# Designing a minibinder against immunity protein Imm2

The binder covers a largely helical surface of Imm2, an immunity protein from Pseudomonadota, where tyrosines, a methionine and a valine lie among polar and charged groups. All structures here, and all judgments of whether binding rises, falls or holds steady, are computed rather than measured.

Target sequence: MTEDRVTYGEIRAWFLGSYYSYCRGKLSDKSPWTEGESEVGYAYMELENSFDMPVEKLMLEVLTLVLSAGRSSKAVEKYHLDIISELLKEIDISSALAGLPSEEAAELRTDLKVLGLY

Starting binder, 88 residues: SNEILDELKDEIIDRLVEVSGGKINKLMAEYYVRAYRPVMERVYEVLEKNIESEEGLKKLLKEFYVLAIMEGLDEDEIIEIVKEFLNN

The binder meets this surface mainly through helix 2. Each mutant is made from, and compared with, the best design so far.

## 1. K23R+D74T

Does K23R+D74T make the binder stickier to Imm2?

Result: No, it is predicted to be less sticky. In the binder's loops, Arg23 gains a contact with target Pro32, while Thr74 still touches target Lys74 but cannot form Asp74's salt bridge. Losing that charge pair may be the cost, though neither substitution is tested alone.

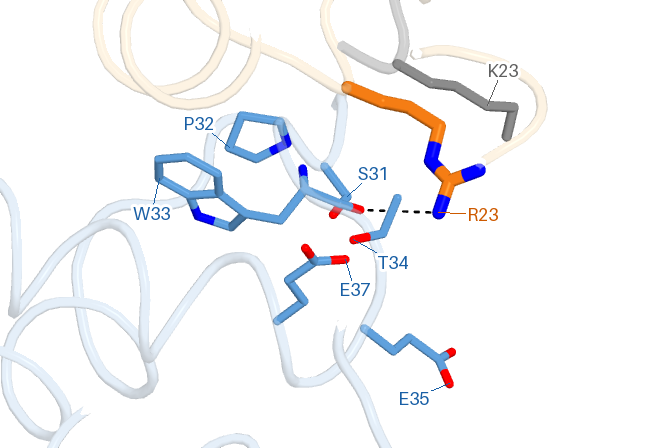
K23R near target Pro32 and Trp33, with the old side chain gray, the new one orange and target residues blue. Only one of the repeated predictions is pictured each time, with dashes for its possible hydrogen bonds; a bond that most other predictions lack is treated as absent in the text.

## 2. K23R+Y32F

What happens to binding when the binder carries K23R+Y32F?

Result: Predicted binding deteriorates. Arg23 only grazes target Lys30 and Ser31. On helix 2, Phe32 lacks tyrosine's hydroxyl but keeps contact with target Val76 and adds Trp33 and Glu37. These contacts do not explain the decline.

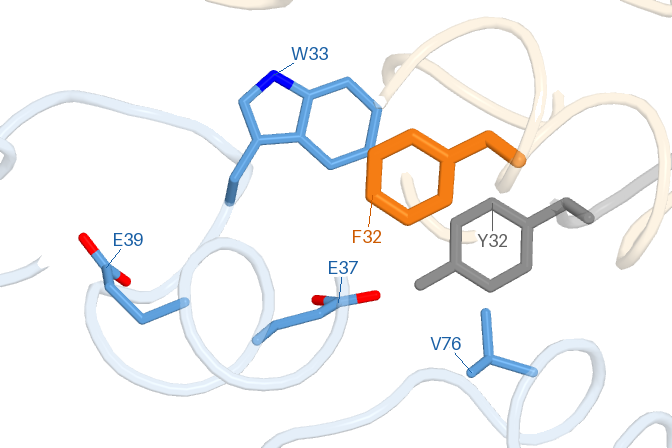
Y32F near target Trp33, Glu37 and Val76.

## 3. Y31Q+Y36N

Does binding go down after Y31Q+Y36N?

Result: Yes, predicted binding falls sharply. On helix 2, Tyr31 lies against target Gly41, Tyr44, Met45 and Val76 and hydrogen-bonds to His80. Binder Tyr36 touches target Ala75 and hydrogen-bonds to Ser73. With smaller amides replacing both rings, the binder cannot be placed reliably.

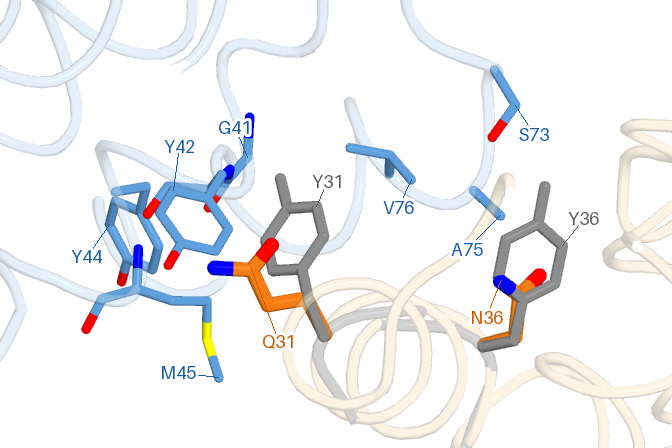
Y31Q+Y36N overlaid on the earlier pose, near target Gly41, Met45, Ser73 and Ala75.

## 4. E30A+Y31I

Can E30A+Y31I be regarded as beneficial for engaging Imm2?

Result: No, it is computed to be highly detrimental. Ala30 shortens a helix 2 side chain that rests on target Met45, and Ile31 has neither Tyr31's ring nor its hydroxyl. The mutant's own contacts are uncertain.

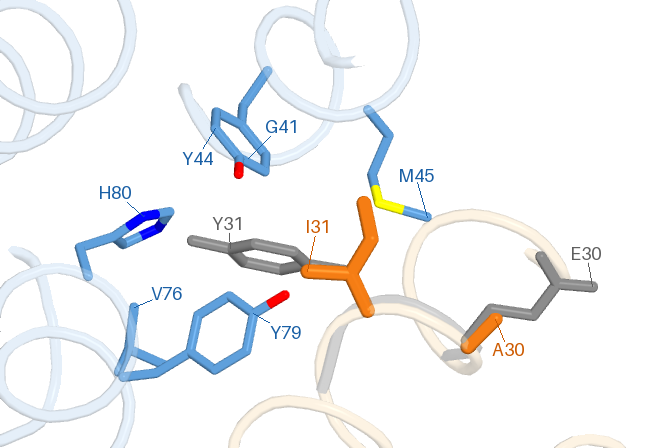
E30A+Y31I overlaid on the earlier pose, near target Tyr44, Met45 and His80.

## 5. M28Y

Does M28Y make the binder stickier?

Result: No, it is modelled as less sticky. Met28, on helix 2, touches target Gly41 and Tyr42, whereas Tyr28 trades Gly41 for Ser38. A rigid ring may fit here less well than a flexible chain.

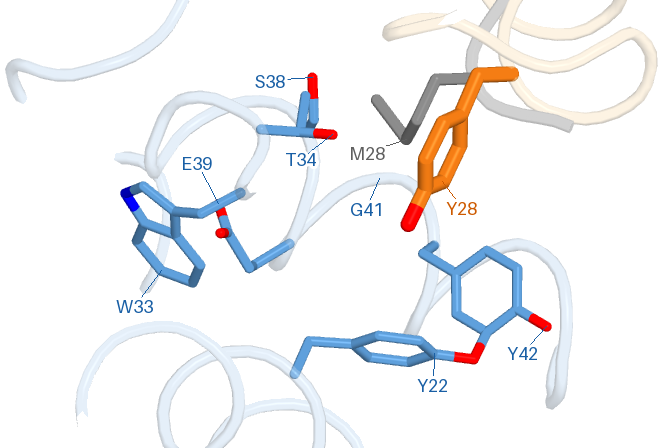
M28Y near target Ser38, Gly41 and Tyr42.

## 6. Y31V

What happens to binding with Y31V?

Result: Predicted binding deteriorates greatly, and no dependable pose emerges. This mutant isolates binder Tyr31. Valine, like glutamine and isoleucine, presumably cannot both fill the space over target Gly41 and hydrogen-bond to His80.

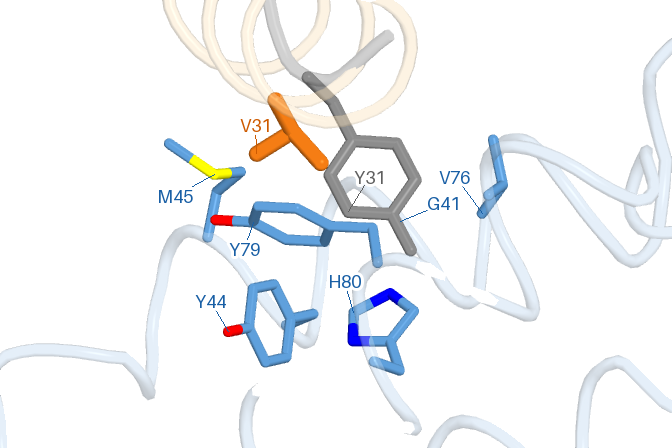
Y31V near target Gly41, Val76 and His80.

## 7. L27V+P38H

After L27V+P38H, does binding go down?

Result: No, predicted binding goes up, and this becomes the best design so far. Both positions lie on helix 2. Val27 keeps leucine's contacts with target Tyr42 and Met45. Where Pro38 has no lasting contact, His38 rests against target Ala75, Lys78 and Tyr79 and hydrogen-bonds to the Ala75 backbone. That added surface is a plausible cause, though the substitutions arrive together.

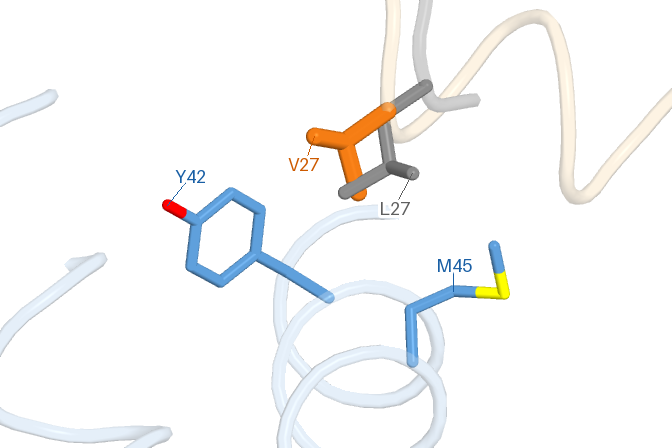
L27V near target Tyr42 and Met45.

## 8. M28E

Is M28E beneficial for engaging the target?

Result: Yes, it is predicted to help, and it is carried forward. Glu28 gives up methionine's contact with target Gly41 but keeps Ser38 and Tyr42, hydrogen-bonds to Tyr22 and Ser38, and forms a salt bridge with Lys26. These partners apparently outweigh the like charge of nearby target Glu39. Binder Asn25 and Tyr32 also gain hydrogen bonds, to target Tyr22 and Glu37 respectively.

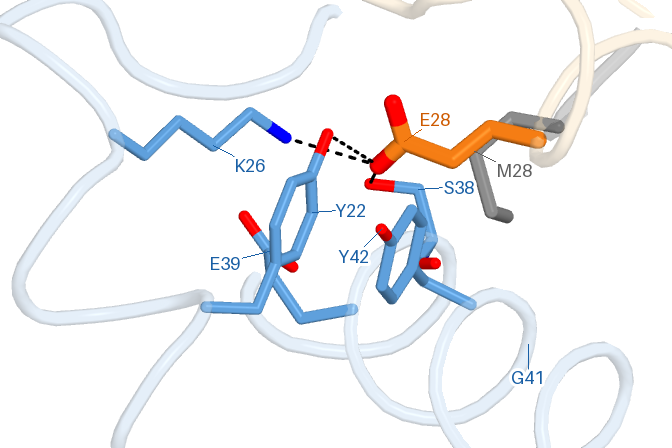
M28E near target Tyr22, Lys26, Ser38 and Glu39.

## 9. S20D+E28R

Does S20D+E28R make the binder stickier?

Result: No, it is expected to be less sticky. Arg28 pairs with target Glu39 but forfeits glutamate's bonds to Tyr22, Lys26 and Ser38. Asp20, on helix 1, loses serine's contact with target Trp33, as do binder Ile24 and Met70. Either set of losses could matter.

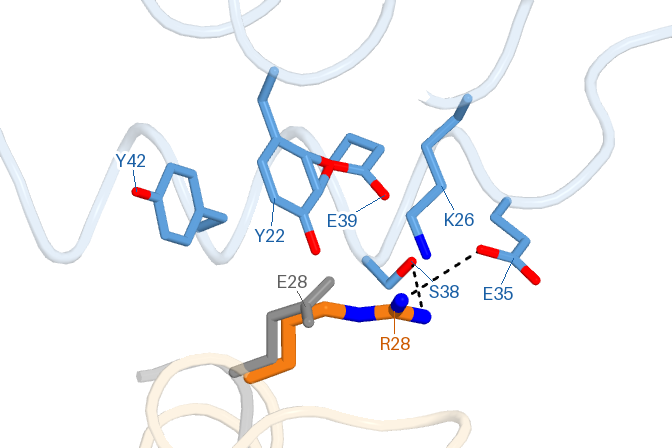
E28R near target Lys26, Glu39 and Tyr42.

## 10. E28A+Y36F

What happens to binding when the binder carries E28A+Y36F?

Result: Modelled binding deteriorates severely. Ala28 merely brushes target Ser38, without glutamate's polar network. Phe36 stays against target Ala75 but lacks the hydroxyl that bonds to Ser73. Their separate costs are unknown.

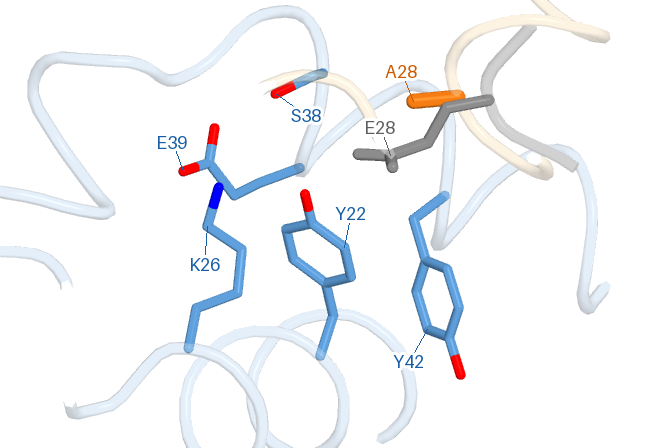
E28A near target Tyr22, Lys26 and Ser38.

## 11. Y36D

Does binding go down after Y36D?

Result: Yes, predicted binding drops steeply, leaving the pose uncertain. Aspartate is probably too short and polar to replace a ring that covers target Ala75 while extending a hydroxyl to Ser73.

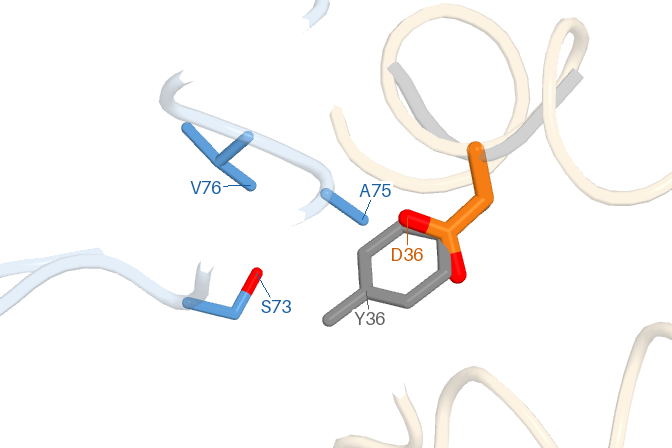
Y36D near target Ser73, Ala75 and Val76.

## 12. E28G

Can E28G be regarded as beneficial?

Result: No, it is predicted to be very detrimental. Gly28 keeps none of glutamate's contacts, and binder Ser20 and Tyr32 lose their respective contact with target Trp33 and hydrogen bond to Glu37. Glycine may also loosen helix 2.

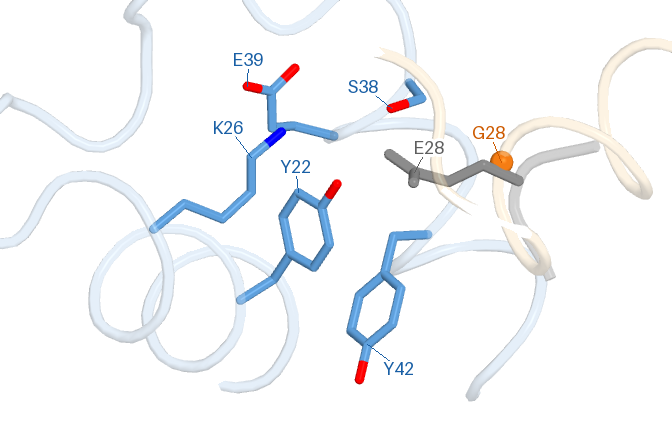
E28G near target Tyr22, Lys26 and Ser38.

## 13. I24F+Y31M

Does I24F+Y31M make the binder stickier?

Result: No, it is computed to be far less sticky, with no trustworthy placement. Phe24 enlarges a loop residue that touches target Trp33, while Met31 cannot reproduce tyrosine's ring or its hydroxyl bond to target His80. The outcome fits a need for Tyr31, though Phe24 may contribute.

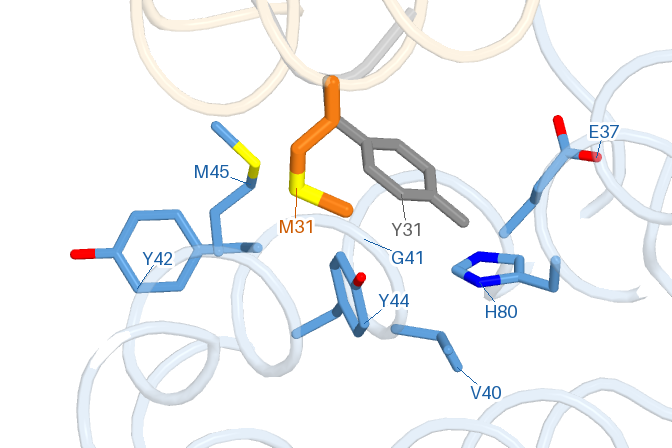
Y31M overlaid on the earlier pose, near target Gly41, Tyr44 and His80.

## 14. A35L+Y36Q

What happens to binding with A35L+Y36Q?

Result: Predicted binding deteriorates greatly, and the new contacts cannot be established. Ala35, on helix 2, sits against target Val76 and Tyr79, where leucine may be too bulky. Gln36 removes the ring beside target Ala75, so either substitution could be responsible.

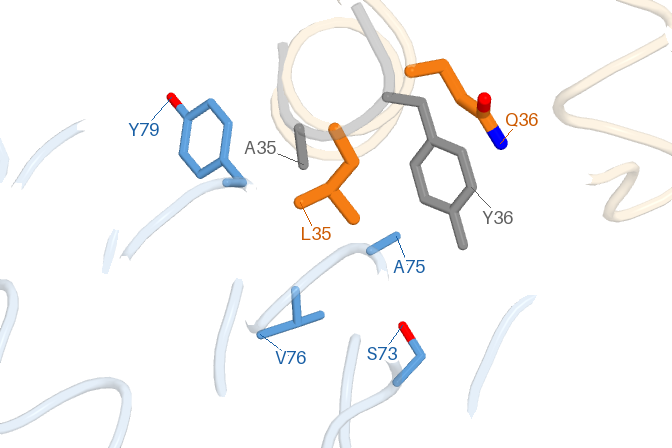
A35L+Y36Q near target Ser73, Ala75, Val76 and Tyr79.

## 15. V27L+G56E

After V27L+G56E, does binding go down?

Result: No, predicted binding stays about level, and neither substitution is kept. Leu27 touches target Tyr42 and Met45 just as valine does, and position 56, on helix 3, has no lasting target contact either way. This suggests that His38 supplies the gain in mutant 7.

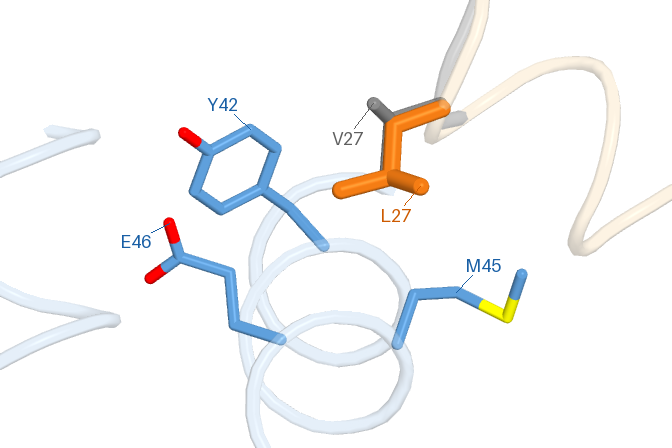
V27L near target Tyr42, Met45 and Glu46.

## 16. R34K+G72K

Is R34K+G72K beneficial for engaging Imm2?

Result: Yes, predicted binding benefits, and both substitutions are kept. Lys34, on helix 2, preserves arginine's contacts with target Met45 and Tyr79 and its salt bridge with Glu48. In a binder loop, Gly72 only skims target Ser73, whereas Lys72 rests on it and pairs with Glu37. Binder Tyr36 also gains contact with target Val76. The extra salt bridge may explain the gain, but it is not tested alone.

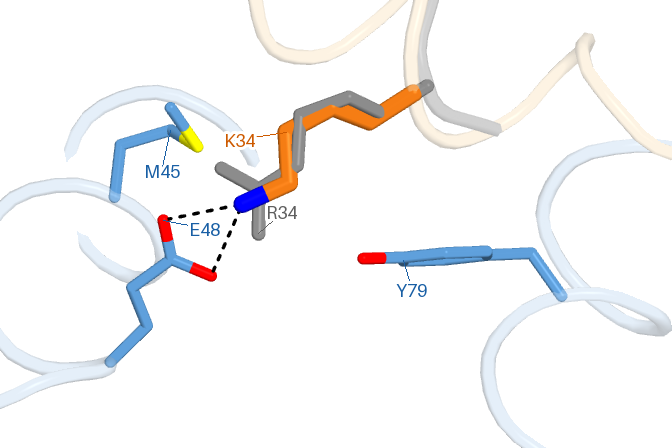
R34K near target Met45, Glu48 and Tyr79.

## 17. E28D

Does E28D make the binder stickier?

Result: No, it is predicted to be far less sticky. Asp28 still bonds to target Tyr22 and Lys26 but loses the Ser38 hydrogen bond and the Tyr42 contact. Binder Asn25 and Val27 also part from target Tyr42 and Met45 respectively. Aspartate has the same charge and is one carbon shorter, so reach appears crucial.

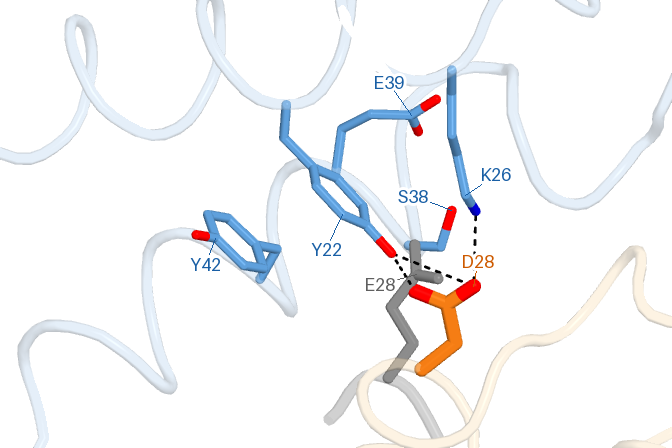
E28D near target Tyr22, Lys26, Ser38 and Tyr42.

## What Imm2 wants from a binder

The overall best design is mutant 16, which carries L27V+M28E+R34K+P38H+G72K and is predicted to bind far better than the start.

Final sequence: SNEILDELKDEIIDRLVEVSGGKINKVEAEYYVKAYRHVMERVYEVLEKNIESEEGLKKLLKEFYVLAIMEKLDEDEIIEIVKEFLNN

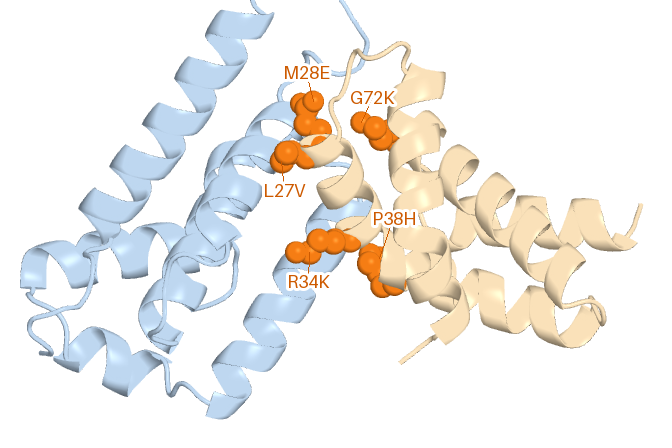
The final complex, with the target pale blue, the binder pale orange and side chains that differ from the start as orange spheres.

The predictions favor a binder whose helix 2 presents Tyr31 to the patch between target Gly41 and His80, Tyr36 to target Ser73 and Ala75, and a long, acidic Glu28 to target Tyr22, Lys26 and Ser38. Binder position 27 accepts valine or leucine.

With less certainty, since the evidence comes from paired substitutions, they favor a small Ala35, a hydrogen-bonding Tyr32 and His38, and binder Lys34, Lys72 and Asp74 opposite target Glu48, Glu37 and Lys74 respectively. They weigh against replacing Tyr31 or Tyr36 with nonaromatic residues, and against a short, aromatic or positively charged side chain at position 28.